Shaping a minibinder against a bacterial NADPH-dependent FMN reductase

This site on a bacterial NADPH-dependent FMN reductase mixes oily and aromatic side chains with charges and exposed loop backbone. A binder has to cover the nonpolar surface without leaving polar groups stripped of water and short of partners.

The target sequence is: MSNQPITVLGISGSLRKQSYNTAALEAAMELAPPGMTLVKADISDLPLYNQDLHTDVFPDVVERFRQQIHAADALLFVTPEYNYSIPGVLKNAIDWASRPPAQPFAGKPAAIMGVSPGAIGTARAQYHLRQVAVFLDLKLVNKPEVMIGGAKDRFDEAGKLTHEPTRDFVRQLLVSLHDWAVLLKK

The starting binder, 69 residues long, is: GQNPEDYTPALMEIHYAQSVRENVQMQTEADGGKPLSEADQAEVQQFEQEFRDYLEANKDDPDVQEYLQ

Backbone model:
Amino acid sequence: MSNQPITVLGISGSLRKQSYNTAALEAAMELAPPGMTLVKADISDLPLYNQDLHTDVFPDVVERFRQQIHAADALLFVTPEYNYSIPGVLKNAIDWASRPPAQPFAGKPAAIMGVSPGAIGTARAQYHLRQVAVFLDLKLVNKPEVMIGGAKDRFDEAGKLTHEPTRDFVRQLLVSLHDWAVLLKK
Amino acid sequence: GQNPEDYTPALMEIHYAQSVRENVQMQTEADGGKPLSEADQAEVQQFEQEFRDYLEANKDDPDVQEYLQ
Repeated sequence: MSNQPITVLGISGSLRKQSYNTAALEAAMELAPPGMTLVKADISDLPLYNQDLHTDVFPDVVERFRQQIHAADALLFVTPEYNYSIPGVLKNAIDWASRPPAQPFAGKPAAIMGVSPGAIGTARAQYHLRQVAVFLDLKLVNKPEVMIGGAKDRFDEAGKLTHEPTRDFVRQLLVSLHDWAVLLKK
Repeated sequence: GQNPEDYTPALMEIHYAQSVRENVQMQTEADGGKPLSEADQAEVQQFEQEFRDYLEANKDDPDVQEYLQ
């Protein structure tokens, strides 16, 4: 449809190797509509935010992450939920990347999804992140809202997202993100 | 525009509760209508109670009053 592809930076809020949320991000990479390419961010090497580490320049790993966000046409957050909220590692990445000047989230199209073992599908973490996004001036997709519950029934033993209705919801979110990103470029 | 109305906490809370309810229903339908486990039912009930508590705490908010009509 568009002459230019949309590059999406996908950010998993989980560092562990067998994460359902990382697996959902990997499924999104497979399910991307024509004209969209997802690449995964690596937030594992960001130090804990400490203003003493941010003097006149960002640490190298932080600057690389900020540049990934800047270069991307859109973002996809895939977040677990810990203590009813955003995982510490994801919030830390956001806190670093959003430091002035010229923080790269402003005006950026974005979408959120998440996976939980229970029924709620990380809804609380997602809505905390929506509140954070207001301050960051992120331009979030409002619908559909992809809250993947019952993770054990959605993923196979190899950890791949195989539940077709759930894959359809992820696909719909990615189409909405694509269309939103194209609209906002105009 | 939508900017002033889009930022009210009450409208956001109401939409959030509706979205979660719809998502649980959609997942149940995708699973052939199988009942949630007792643990999952309790989780949904706790979520719904949080929403009811919000409505009571904010019962004087005009957006809450409109929702309850």

The binder meets the site with two helices. Each round mutates the parent sequence, meaning the best design so far, and is judged against it. Every structure and binding effect described here is a computational prediction, not a measurement.

Round 1. With H15F and D31S in place, the binder is predicted to bind far worse. In the parent's first helix, H15 hydrogen bonds to target Y127 and E145, while D31 forms a salt bridge with target R154 and a hydrogen bond with target H163. The variant cannot be placed reliably on the target. Lost polar pairing is a plausible cause, but neither mutation can be blamed alone, and both are dropped.

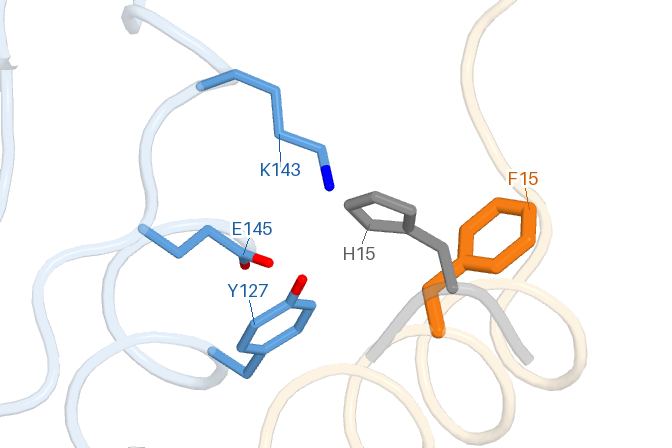
H15F near target Y127, K143 and E145, with the old side chain gray, the new one orange and target residues blue. Each close-up shows one of several predicted models, with close polar atoms joined by dashes; only those that persist from model to model count as bonds in the text.

Round 2. M26L likely leaves predicted binding on par with the parent sequence. M26, in the first helix, rests against target F169, whereas the shorter, branched leucine only grazes it. Binder F47 also loses contact with target I120. These packing losses appear tolerable, but M26 stays.

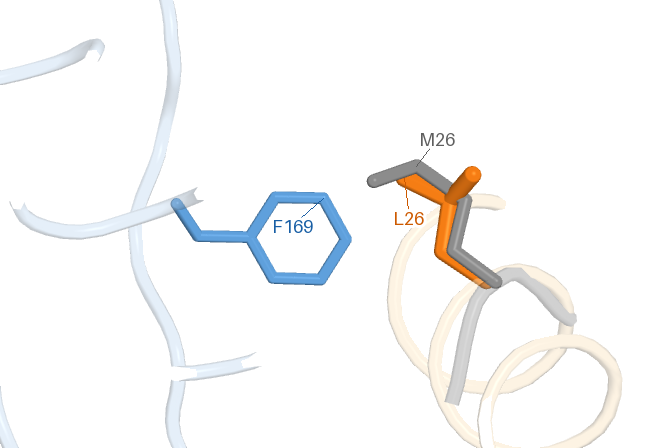
M26L beside target F169.

Round 3. V20S is expected to improve binding. Valine in the first helix touches target I120 and M147, while the smaller serine keeps only I120. Elsewhere, binder P4 gains contact with target V134 and binder Y7 with target R130 and Q131. Binder H15 loses its hydrogen bonds, so they seem dispensable. The smaller side chain may let the helix settle differently, and V20S joins the parent sequence.

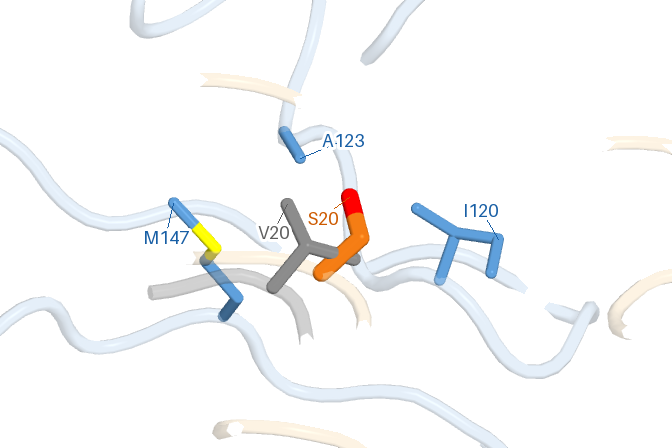
V20S among target I120, A123 and M147.

Round 4. Applied to this binder, D40Y is predicted to be severely detrimental. D40, in the second helix, lies against A119 in a target loop, and with tyrosine no dependable bound arrangement emerges. There may be too little room for a ring, or the negative charge may matter. D40 is retained.

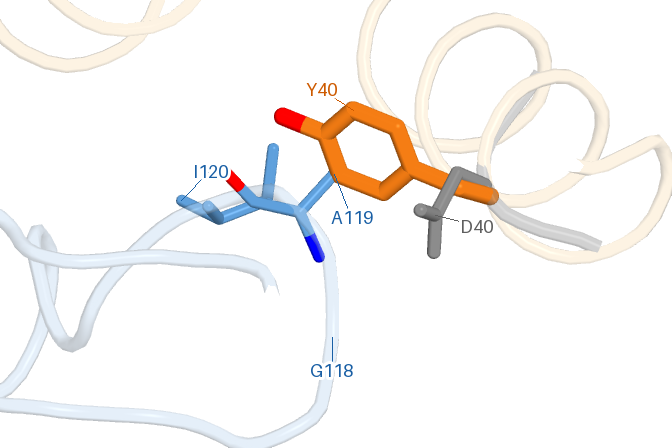
D40Y, overlaid on the parent's pose, with target G118, A119 and I120.

Round 5. With Q46R and E50R in the second helix, modelled binding is about the same. Q46 only brushes target Y84, and R46 finds no lasting partner. R50 preserves the hydrogen bond that E50 makes to target Y84, but replaces a salt bridge to target R124 with neighboring positive charges. That bridge apparently contributes little, and neither mutation is kept.

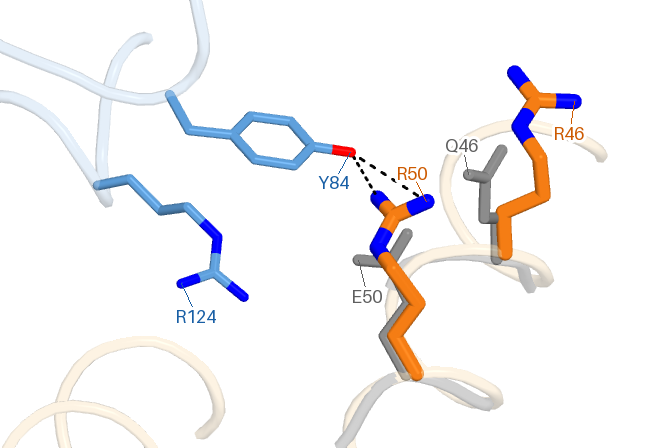
E50R and Q46R with target Y84 and R124.

Round 6. D31W gives what is likely a much poorer binder than the parent sequence, by prediction. Aspartate pairs with target R154 and H163, whereas the tryptophan variant has no well-defined position on the target. Both a large replacement here and a small one in round 1 accompany a steep decline. This suggests that the carboxylate matters, although only this round isolates the position. D31 stays.

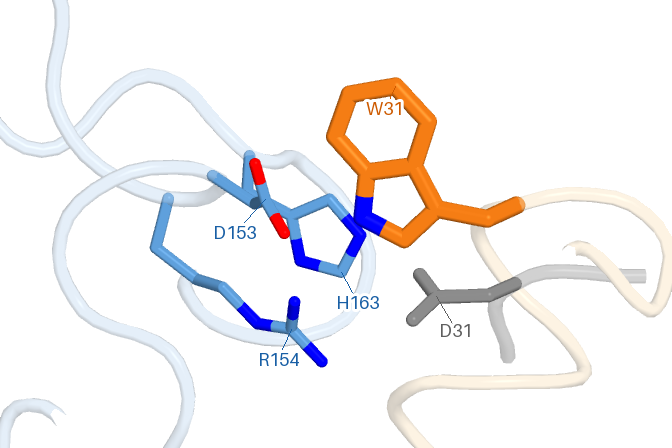
D31W near target D153, R154 and H163.

Round 7. M26K and Q27Y together are expected to improve binding. In the first helix, K26 still leans on target F169 and adds a hydrogen bond to the backbone of target E145. Y27 trades glutamine's hydrogen bond to the backbone of target G149 for one to target T166, and nestles against target I148, R154, H163 and F169. The broader contact plausibly outweighs the loss of a hydrogen bond from binder Y16 and a salt bridge from binder E50, both to target R124. The credit cannot be divided, and both mutations are carried forward.

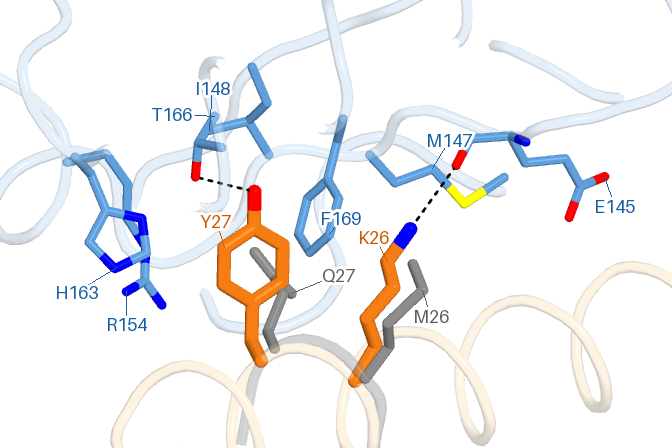
Q27Y and M26K with target E145, I148, R154, H163, T166 and F169.

Round 8. Y16Q is predicted to be neutral for binding. Tyrosine in the first helix contacts target A123 and R124, while glutamine contacts target R124 and Y127. Binder F47 and E50 gain interactions with target R124, but binder Y7, M12 and E13 lose theirs with target R130, H128 and R124, respectively. Gains and losses may cancel, and the parent sequence stands.

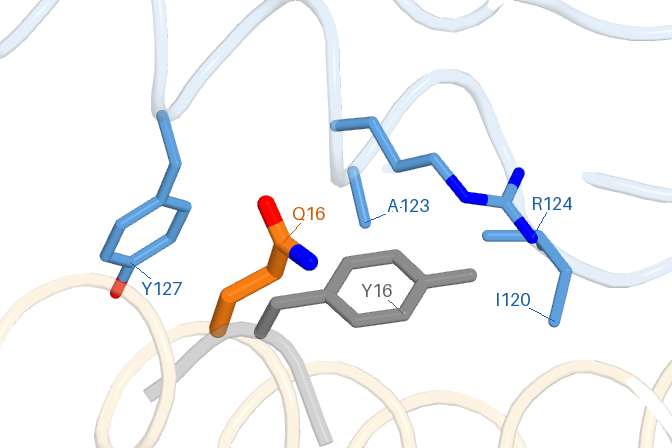
Y16Q among target I120, A123, R124 and Y127.

Round 9. With E50D in place, computed binding is essentially unchanged. Glutamate touches and hydrogen bonds to target Y84, whereas aspartate, one carbon shorter, holds no steady contact. As in round 5, a visible interaction at this position seems to add little. E50 remains.

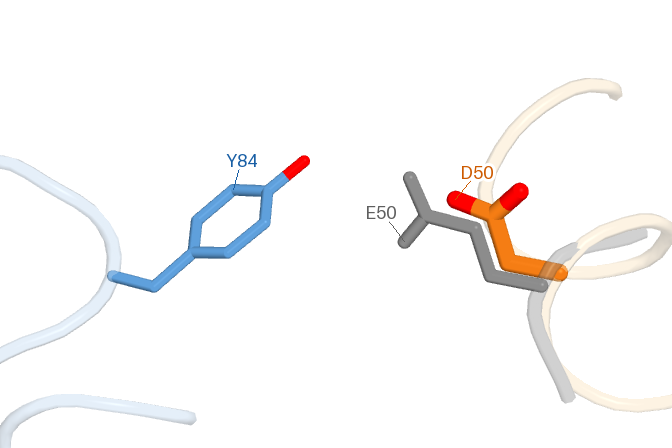
E50D beside target Y84.

Round 10. N23I yields a far poorer predicted binder than the parent sequence. N23, in the first helix, lies against target M147 and hydrogen bonds to its backbone, and the variant has no trustworthy bound structure. Isoleucine's side chain cannot make that bond, so it may leave a backbone group unpartnered, or its branching may crowd the loop. The mutation is discarded.

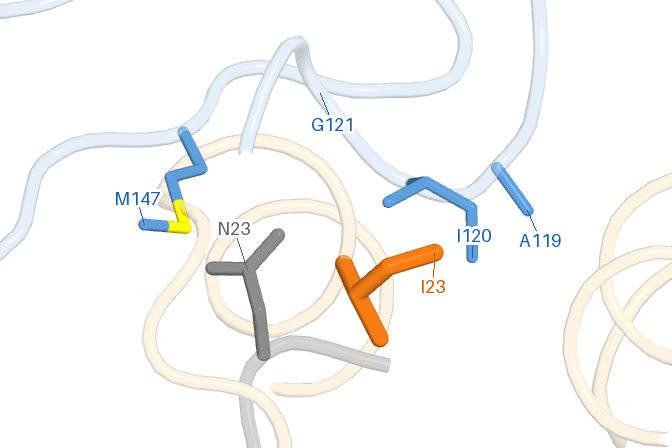
N23I, overlaid on the parent's pose, with target A119, I120, G121 and M147.

Round 11. Y16M is expected to strengthen binding. Methionine keeps tyrosine's contacts with target A123 and R124 and also reaches target Y127. Binder M12 gains target R130, and binder F47 and E50 engage target R124, while binder Q2 and Y7 give up contacts. Glutamine also reaches Y127 in round 8 without benefit, so the advantage may lie in a flexible, nonpolar chain that covers A123 as well. Y16M enters the parent sequence.

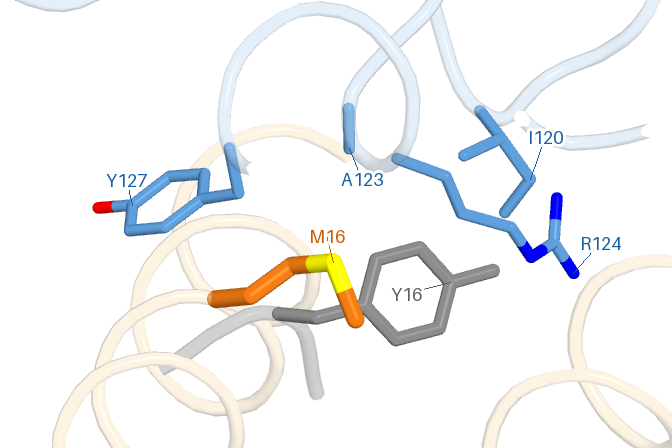
Y16M among target I120, A123, R124 and Y127.

Round 12. Applied together, Y27M and K59P are predicted to be neutral. M27 retains contact with target R154 and F169 but lacks tyrosine's interactions with target I148, H163 and T166. Binder S19 gains packing against target Y127. Position 59, in a binder loop, has no persistent target contact either way. Partial coverage at 27 may be enough, but neither mutation is adopted.

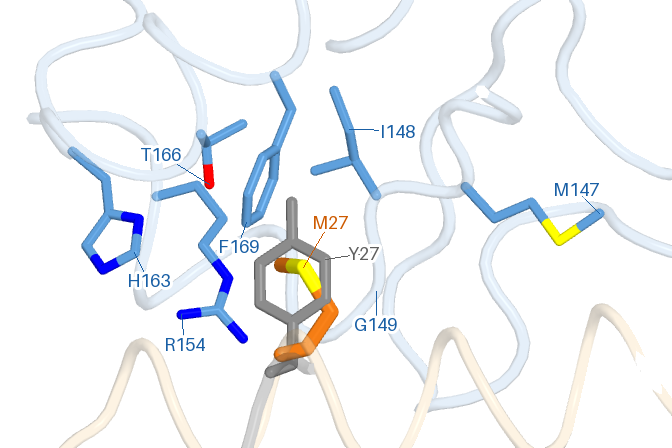
Y27M with target I148, R154, H163, T166 and F169.

Round 13. With E13Q in the first helix, the binder is modelled to bind about as well as before. Neither side chain steadily engages the target, which probably explains why removing the charge matters little. Binder Y27 picks up packing against target T166, and the parent sequence is unchanged.

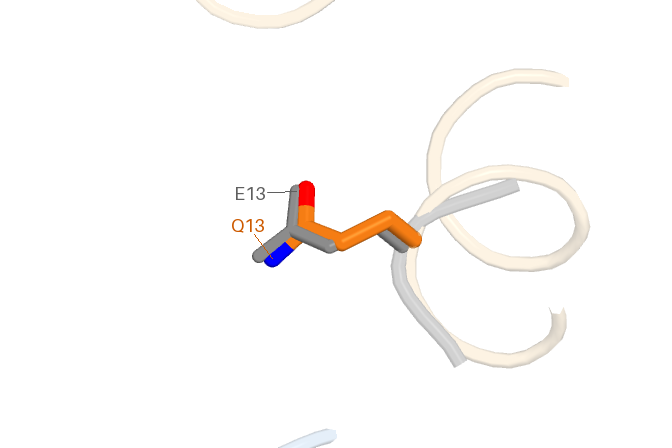
E13Q, with no target residue close enough to be drawn.

Round 14. E22D is likely on par with the parent sequence in predicted binding. E22, in the first helix, only skims target K143, and the shorter aspartate has no stable contact. These opposite charges seem too loosely paired to matter. E22 stays.

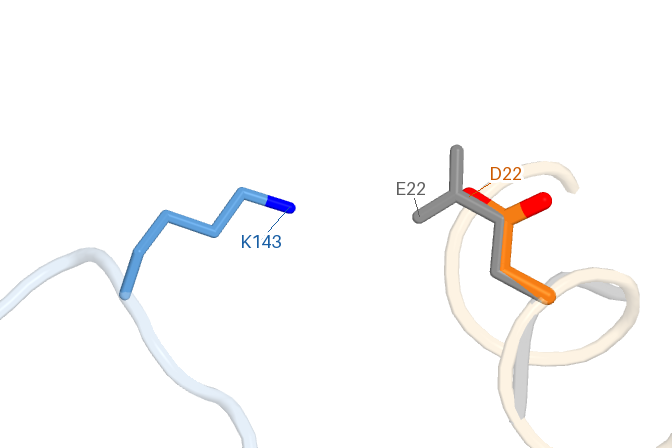
E22D near target K143.

Round 15. Y27F is expected to leave binding as is. Without the hydroxyl, the hydrogen bond to target T166 and the contact with target H163 disappear, but the ring sits against target I148, R154, T166 and F169. Together with round 12, this suggests that nonpolar bulk counts for more than the hydrogen bond. Y27 is retained.

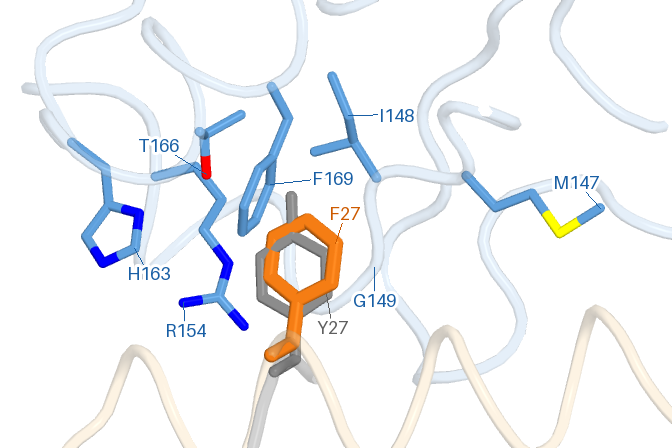
Y27F with target I148, R154, H163, T166 and F169.

Round 16. Y27D with D40W is predicted to be highly detrimental to binding. In the parent, Y27 covers the patch around target F169 and D40 meets target A119, but the variant finds no reliable placement. Aspartate may put a charge against nonpolar surface, while tryptophan echoes the bulky substitution of round 4. Either could be responsible, and both are dropped.

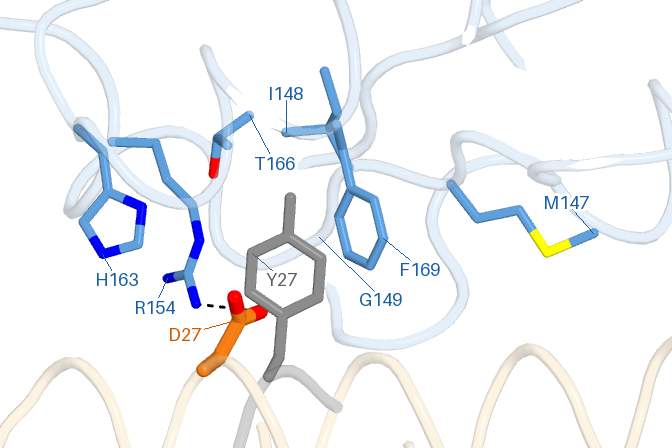
Y27D with target I148, R154, H163, T166 and F169.

The best design carries Y16M, V20S, M26K and Q27Y. It has a confidently modelled interface and is predicted to bind far better than the starting binder.

Its sequence is: GQNPEDYTPALMEIHMAQSSRENVQKYTEADGGKPLSEADQAEVQQFEQEFRDYLEANKDDPDVQEYLQ

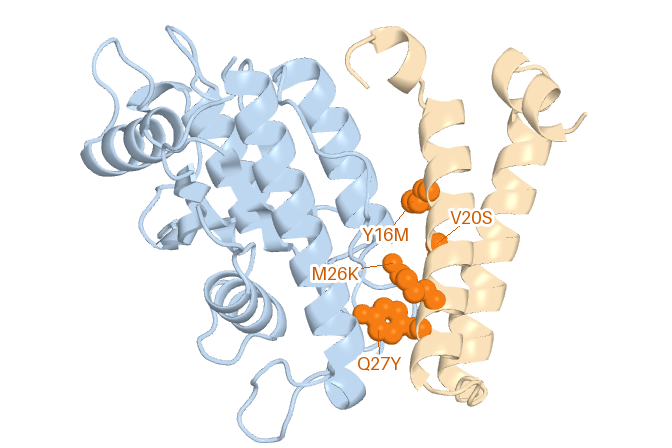
The final complex, with the target pale blue, the binder pale orange and side chains that differ from the start as orange spheres.

The predictions favor a first helix that combines specific polar pairing with nonpolar coverage. The polar anchors appear to be an amide at binder position 23, facing the backbone of target M147, and a carboxylate at 31, facing target R154 and H163. Methionine at 16 suits the target helix bearing A123, R124 and Y127, and small serine is preferred to valine at 20. Tyrosine at 27 is favored alongside lysine at 26, both covering target F169, with phenylalanine or methionine apparently able to stand in for the tyrosine.

On the second helix, the predictions favor keeping D40 against target A119. Binder E43 and F47 also contact that loop but are untested. Binder positions 13, 22, 46, 50 and 59 tolerate the mutations tried. The changes to avoid, by these predictions, are a large aromatic at 40, isoleucine at 23, loss of the acid at 31 and, less certainly, aspartate at 27.